The target is a winged helix DNA-binding domain-containing protein, possibly represented here by a single domain. The site bound by the starting nanobody was a largely helical surface, rich in nonpolar side chains, together with a loop near the N-terminus. Nothing was measured: the structures were predicted, and every binding outcome was inferred from them.

Target sequence: MSEDGFDLIIHAPNRLKICALLDSVERAEFGVVQERLGVSASVLSKHVGVLMDAGYVRQDKAVRDTRQRVWLLLTSAGREAYRGHVAALHEIVAQASEPAVGGGDA

Starting nanobody: QLQLQESGPGLVKPSETLSLTCTVSGGHDSNGAYLDSWIRQPPGKGLEWIGHILSSGFPNYNPSLENRVTISVDTSKNQFSLKLSSVTAADTAVYYCARIPFLEGDSEPTTYRGQGTLVTVSS

Co-folded model of the target and the binder:
Amino acid sequence: MSEDGFDLIIHAPNRLKICALLDSVERAEFGVVQERLGVSASVLSKHVGVLMDAGYVRQDKAVRDTRQRVWLLLTSAGREAYRGHVAALHEIVAQASEPAVGGGDA
Amino acid sequence: QLQLQESGPGLVKPSETLSLTCTVSGGHDSNGAYLDSWIRQPPGKGLEWIGHILSSGFPNYNPSLENRVTISVDTSKNQFSLKLSSVTAADTAVYYCARIPFLEGDSEPTTYRGQGTLVTVSS
């Protein structure tokens, strides 16, 4: 396991949103995730591809209402990696320096 | 050189809503992509994460608080806020706000945190 759980694959605005949404449910339709993120299908597909290559997300195809639907879900590894990344963000915030008077901090 | 400053009432009555605002000044290092957080430290306890919100308005909350917490952003004022409803004495703590600007590929992100503000829940 990484020293602090910080995961560069997950640490991107759209990929963090994808993981957060999928962590809250068992699975979600591709179109539902697209609507919730407010992105194009091509943008979503790109980020899903990155997460699938990492082993964090899986696609399932299933028929619903006589149409083939694409479902997205976090794998066990993806859920653990996402939750570890969120915990690492908590630690980074907790260890942040207080601002210095006179604006001398980085 | 970002500076963060918490503001809001230091005393809140039980059952009411705790409301804080964080004002960010002193920089333009975030081109609209950042993560804003609220954390707190109750007396004699460790730091507790309350939640965060992306600059796009997408929030994530500590599950133990999610039914009572709302975090929001006002990008036009470079502010973000915390509302914690139905407070009890257990919500007495020093509250801190923080910002992490997003930088692609940065495994050691710069983080800015306010000095903190004590909020006491008391009759």

Numbering runs sequentially along each chain and follows no antibody scheme. At the start, the binder's CDR3 loop reached target residues Phe6, Leu8 and His11 to Pro13, as well as the helix bearing Leu89, Ile92 and Val93. Framework residues lay against that same helix, while CDR2 met the target's Lys17 and Tyr82.

## Design 1: Nonpolar residues in CDR2

His52Leu + Leu54Phe left predicted binding essentially unchanged. Binder His52 had grazed target Leu16, whereas leucine rested on Val86. Phenylalanine at 54 kept the contact with target Lys17 and added Leu16 and Ala20. However, the pose shifted, separating binder Ile39 from target Val93 and binder Phe58 from Lys17, so gains and losses may have cancelled. The starting design remained the baseline.

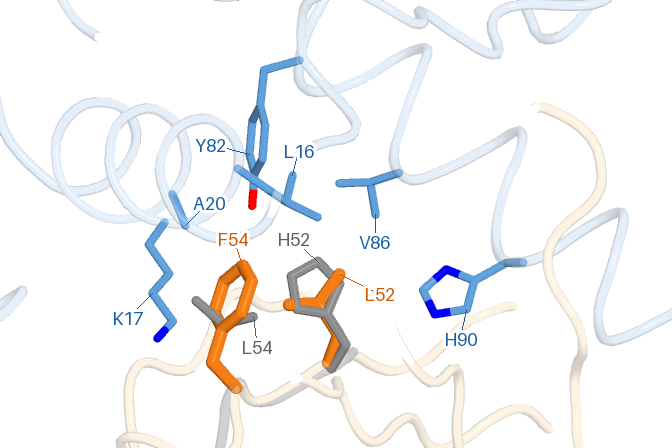
His52Leu + Leu54Phe near target Leu16, Lys17, Ala20 and Val86, with the old binder laid onto the new pose, old side chains gray, new ones orange and target residues blue. In every panel, a dashed line is a polar contact in that particular model; some don't hold up in repeat predictions, and the text doesn't count them.

## Design 2: Two serines enlarged

Ser37Tyr + Ser107Leu ranked about level with the baseline and was not kept. Tyrosine extended a marginal contact with target Val93 into packing against both His90 and Val93, while Leu107 met target Leu8 as serine had. Binder Leu35 gained target Leu16, but binder Ala98 lost Val93. The added bulk brought no net predicted benefit.

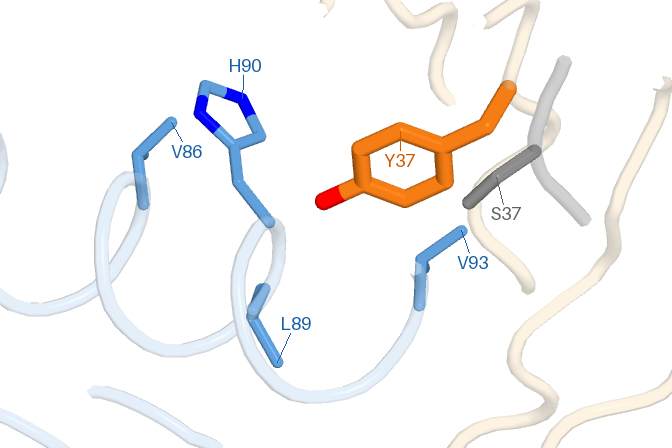
Ser37Tyr beside target Val86, Leu89, His90 and Val93.

## Design 3: One ring added, one removed

With Asp36Trp + Phe102Ile, predicted affinity decreased sharply. Binder Asp36 had made no steady target contact, while Phe102 had covered target His11, Ala12 and Pro13. The variant could not be placed reliably on the target, so its contacts were unknown, and this design alone could not show which mutation was responsible.

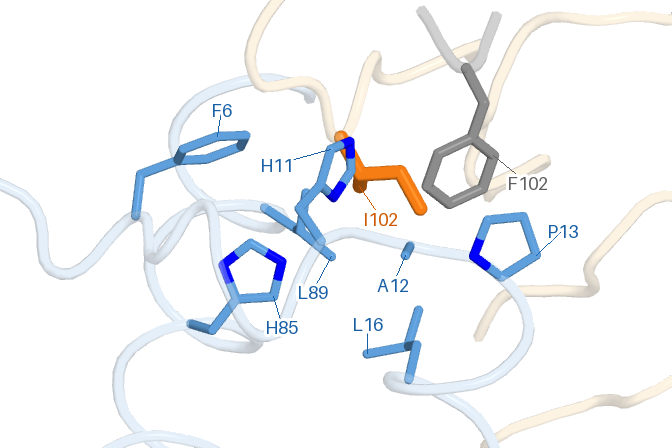
Phe102Ile laid onto the earlier pose, near target His11, Ala12, Pro13 and Leu16.

## Design 4: Branched side chains in CDR3

Ala98Leu + Ser107Val ranked far worse than the baseline. The small original residues had sat against target Val93 and Leu8, respectively, and no dependable pose emerged for their replacements. Since position 107 had accepted leucine in design 2, crowding at 98 was a plausible cause, although valine's branching close to the backbone could also have mattered.

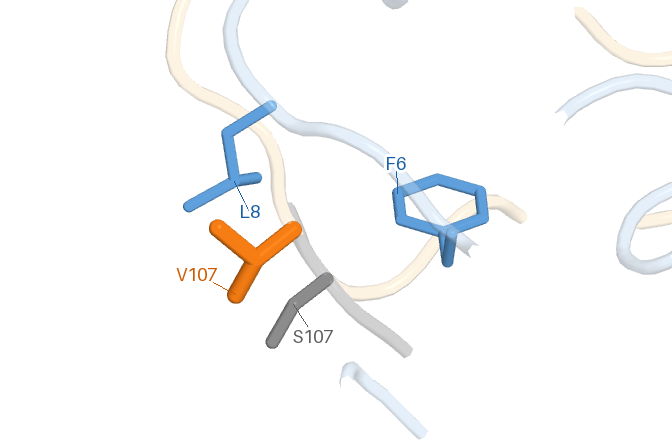
Ser107Val with target Phe6 and Leu8.

## Design 5: An exchange of isomers

Predicted binding was improved by Ile100Leu + Leu103Ile, which became the new baseline. Binder Ile100 had pressed against target Leu89 and Val93, whereas leucine only brushed His11, Leu89 and Ile92. Position 103 had no steady target contact in either form. Binder Trp49 also lost target Val86, and binder Ala98 lost Val93. These lighter contacts did not explain the gain, and neither mutation could be credited alone.

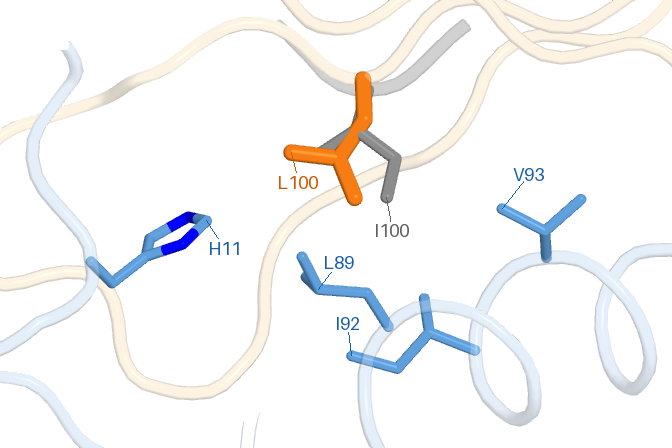
Ile100Leu among target His11, Leu89, Ile92 and Val93.

## Design 6: Charges in CDR3

Gly105Glu + Asp106Arg reduced predicted binding relative to the new baseline. Glutamate lost glycine's faint contact with target Leu8, and arginine skimmed only Leu8 where aspartate had also reached Phe6 and His11. Binder His52 gained packing with target Val86 and a hydrogen bond to His90, while binder Arg113 left target Ala96. Long charged side chains may have suited this largely nonpolar patch poorly, or the loop may have needed glycine's flexibility.

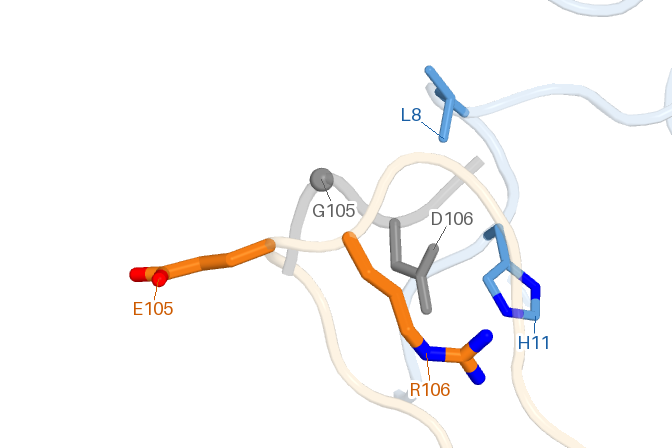
Gly105Glu + Asp106Arg near target Leu8 and His11.

## Design 7: Polar residues in CDR2

Predicted affinity decreased with Ser56Glu + Phe58Gln. Glutamate made fuller contact with target Lys17 than serine had, but no salt bridge appeared despite their opposite charges. Binder Phe58 had covered target Lys17, Ala20 and Leu21, whereas glutamine merely grazed Ser24. The pose shifted, adding contacts with target Leu89 and Ala12 and removing that of binder Ser37 with Val93. Taking the ring off a nonpolar patch probably cost more than these changes returned.

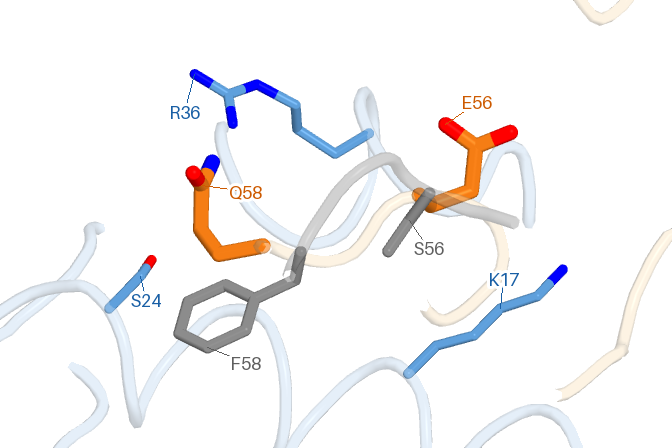
Ser56Glu + Phe58Gln near target Lys17, Ser24 and Arg36, with the old binder laid onto the new pose.

## Design 8: Positions 35 and 111

Leu35Val + Thr111Leu greatly reduced predicted binding. Binder Leu35 had lightly touched target Leu16 and Leu89, and Thr111 had rested on target Ala96. Leucine at 111 might have been too large so close to the helix, or valine at 35 too short, but without a trustworthy pose neither idea could be checked.

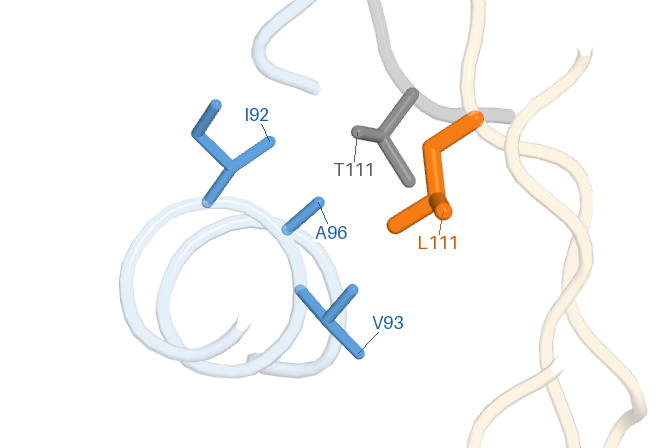
Thr111Leu beside target Ile92, Val93 and Ala96.

## Design 9: Aliphatic residues at 37 and 58

The pair Ser37Ile + Phe58Leu ranked much worse, and its placement was uncertain. In the baseline, binder Ser37 met target Val93, and Phe58 spanned target Lys17, Ala20 and Leu21. Together with design 7, this suggested that the patch preferred a broad aromatic face, although both designs carried a second mutation.

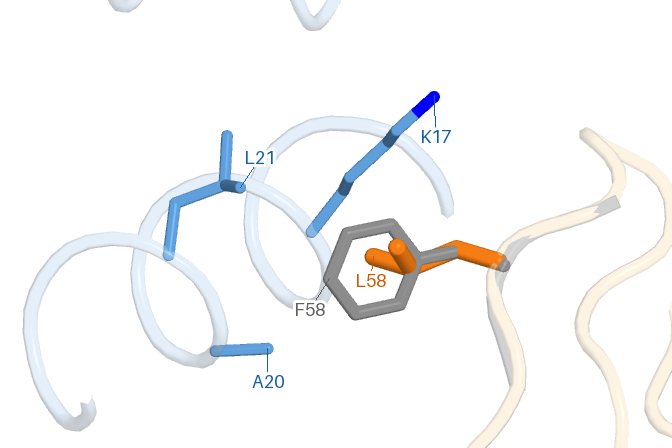
Phe58Leu laid onto the earlier pose, with target Lys17, Ala20 and Leu21.

## Design 10: A proline relocated

Pro101Asp + Ser107Pro caused a large decrease in predicted affinity, leaving no convincing bound arrangement. Binder Pro101 had lacked a steady target contact, while Ser107 had lain against target Leu8. Because proline restricts the backbone, removing one and introducing another may have reshaped CDR3.

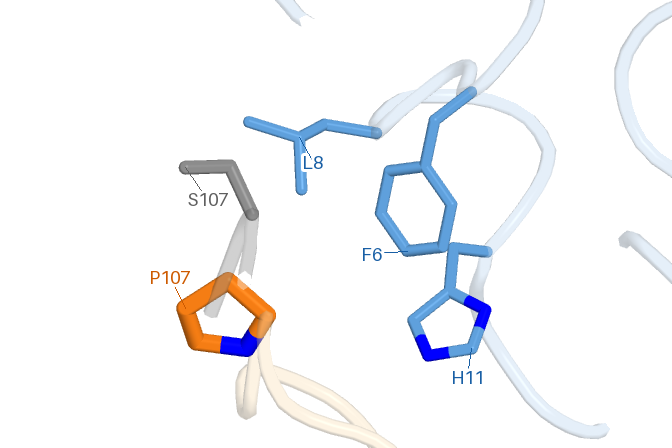
Ser107Pro near target Phe6, Leu8 and His11.

## Design 11: Aspartate and glycine in CDR2

Predicted binding was strongly reduced by His52Asp + Leu54Gly. Binder His52 had just reached target His90, and Leu54 had leaned on target Lys17. No reliable pose was found. Glycine would remove the nonpolar contact with the lysine, and aspartate might be costly to bury, so either could have contributed.

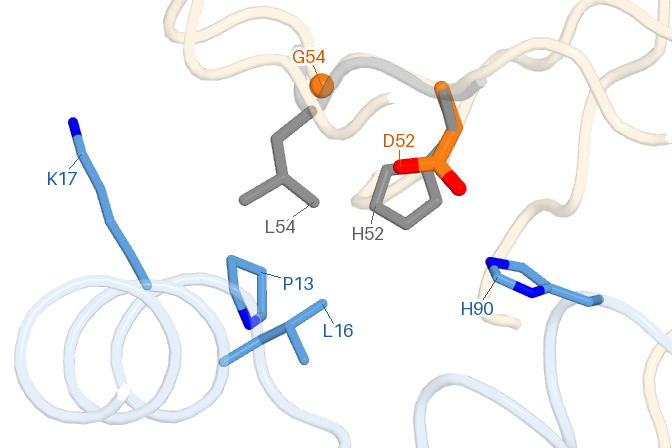
His52Asp + Leu54Gly laid onto the earlier pose, with target Pro13, Leu16, Lys17 and His90.

## Design 12: Aromatic residues in two loops

Leu54Tyr + Gly105Phe ranked far below the baseline and gave no well-defined complex. The replaced leucine had contacted target Lys17, and the glycine had grazed Leu8. A ring at 54 had been tolerated in design 1, whereas design 6 had also lost Gly105 and ranked worse. Suspicion therefore fell on position 105, without clearing the tyrosine.

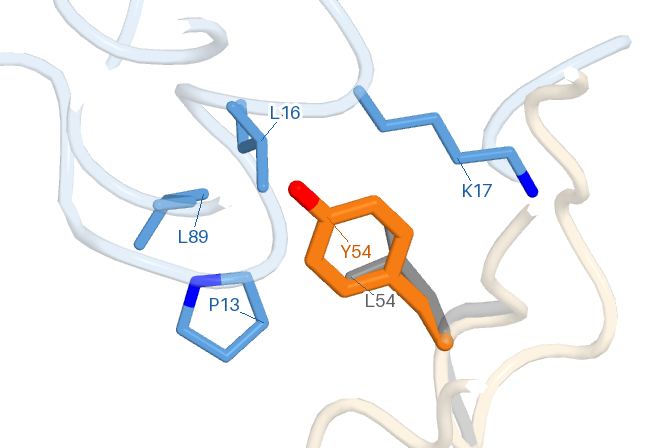
Leu54Tyr laid onto the earlier pose, near target Pro13, Leu16, Lys17 and Leu89.

## Design 13: Positions 28 and 56

With His28Ser + Ser56Leu, predicted affinity stayed about the same, and the baseline was retained. Neither residue at 28 engaged the target steadily. Binder Leu56 went beyond serine's light touch on target Lys17, lying against Lys17 and Leu37 and forming a backbone hydrogen bond to Arg36. Binder Phe58 and Leu100 also gained contacts, perhaps offset by binder Ser37 and Arg113 losing target Val93 and Ala96, respectively.

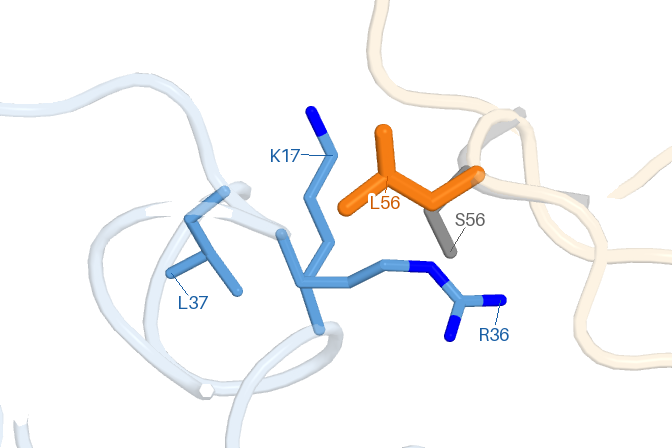
Ser56Leu with target Lys17, Arg36 and Leu37, the old binder laid onto the new pose.

## Design 14: Positions 32 and 102

Gly32Asp + Phe102Ile produced a large increase in predicted affinity and became the baseline. Position 32 had no steady target contact before or after, and isoleucine met the same target residues as phenylalanine: His11, Ala12, Pro13 and Leu16. The pose shifted, however, bringing binder Leu35, Leu47 and Leu100 against target Leu89, Glu98 and Val93, respectively. Binder Ser37 lost Val93, and binder Arg113 lost Ala96.

The more compact isoleucine may have let the nanobody settle differently, though its effect was not separated from that of Asp32. Its presence here pointed to Asp36Trp as the likelier problem in design 3, with the caveat that the baselines differed.

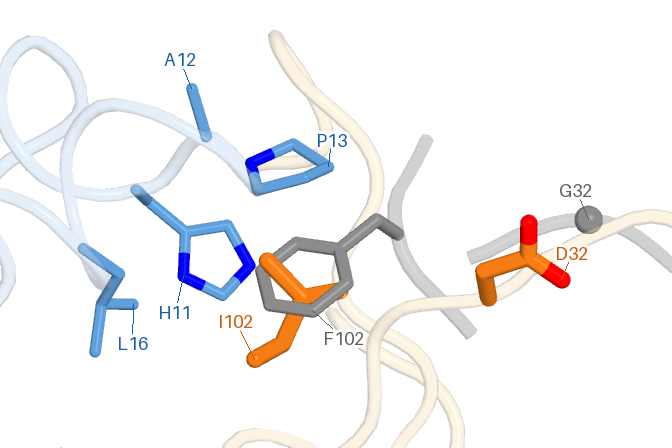
Gly32Asp + Phe102Ile with target His11, Ala12, Pro13 and Leu16.

## Design 15: Leucine and serine in CDR3

Ile102Leu + Pro109Ser ranked far worse than this baseline. Leucine retained target Leu16 but gave up His11, Ala12 and Pro13, and serine made no steady contact where proline had bridged target Phe6 and Ile92. New contacts from binder Leu47, Leu54 and Ser107 did not compensate. Both mutated positions had withdrawn from the target's N-terminal loop, a likely reason for the decline.

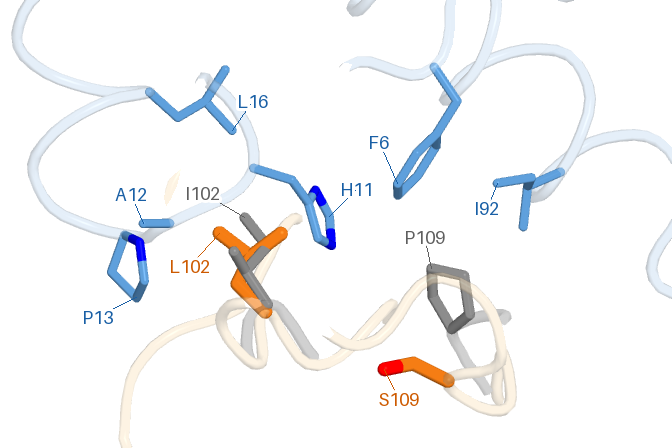
Ile102Leu + Pro109Ser with target Phe6, His11, Ala12, Pro13, Leu16 and Ile92.

## Design 16: Aromatic residues in CDR3

Predicted binding was greatly reduced by Ile102Tyr + Asp106Phe, and the baseline stood. Binder Ile102 had fitted against target His11, Ala12, Pro13 and Leu16, while Asp106 had skirted target Phe6, Leu8 and His11. The variant could not be positioned with confidence. Two large rings may have crowded the loop, although position 102 had previously accommodated phenylalanine.

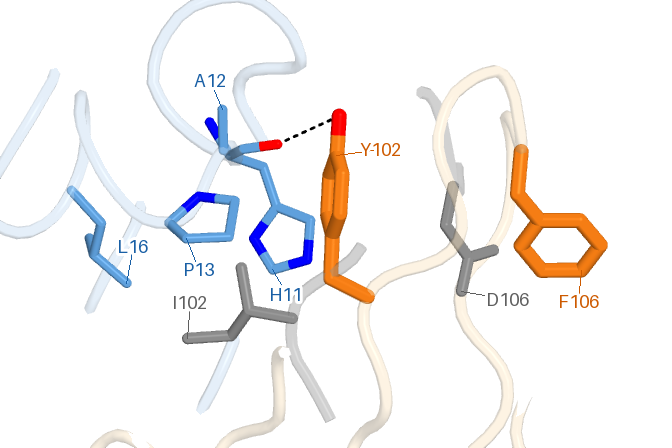
Ile102Tyr + Asp106Phe with target His11, Ala12, Pro13 and Leu16.

## The resulting nanobody

Design 14 was the best overall, carrying Gly32Asp + Ile100Leu + Phe102Ile + Leu103Ile. It ranked far better than the start, and its interface was predicted with moderate confidence.

Final sequence: QLQLQESGPGLVKPSETLSLTCTVSGGHDSNDAYLDSWIRQPPGKGLEWIGHILSSGFPNYNPSLENRVTISVDTSKNQFSLKLSSVTAADTAVYYCARLPIIEGDSEPTTYRGQGTLVTVSS

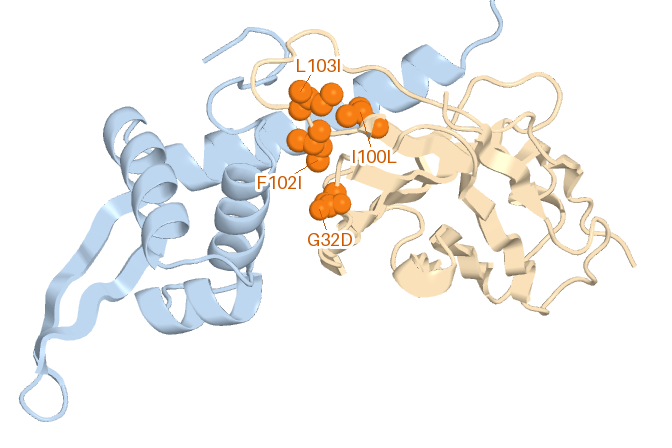
The whole final complex, with the target pale blue, the binder pale orange and the side chains that differ from the start as orange spheres.

## What the target asks of a binder

The predictions favored a mainly nonpolar CDR3 with side chains of moderate size: Ile102 against target His11, Ala12, Pro13 and Leu16, Leu100 and Thr111 on target Val93, and Pro109 spanning target Phe6 and Ile92. In CDR2 they favored a hydrophobic residue at 54, near target Leu16 and Lys17, and an aromatic one at 58, over target Ala20 and Leu21. Binder Leu35, Ile39, Leu47 and Trp49 lined the target from Leu89 to Glu98. Binder Glu104 formed a salt bridge with target Arg15, and binder Arg113 a hydrogen bond to the backbone of target Ser97, though neither was tested by mutation.

The predictions disfavored designs that replaced the binder's Phe58, Gly105 or CDR3 prolines, stripped the side chain from 54, or added bulk at 36, 98, 106 or 111. Each warning is tentative because the mutations came in pairs. Larger residues at 37, 54 and 56 sometimes added contacts without raising predicted affinity, suggesting that the fit of the whole binding surface mattered more than extra contact at any one position.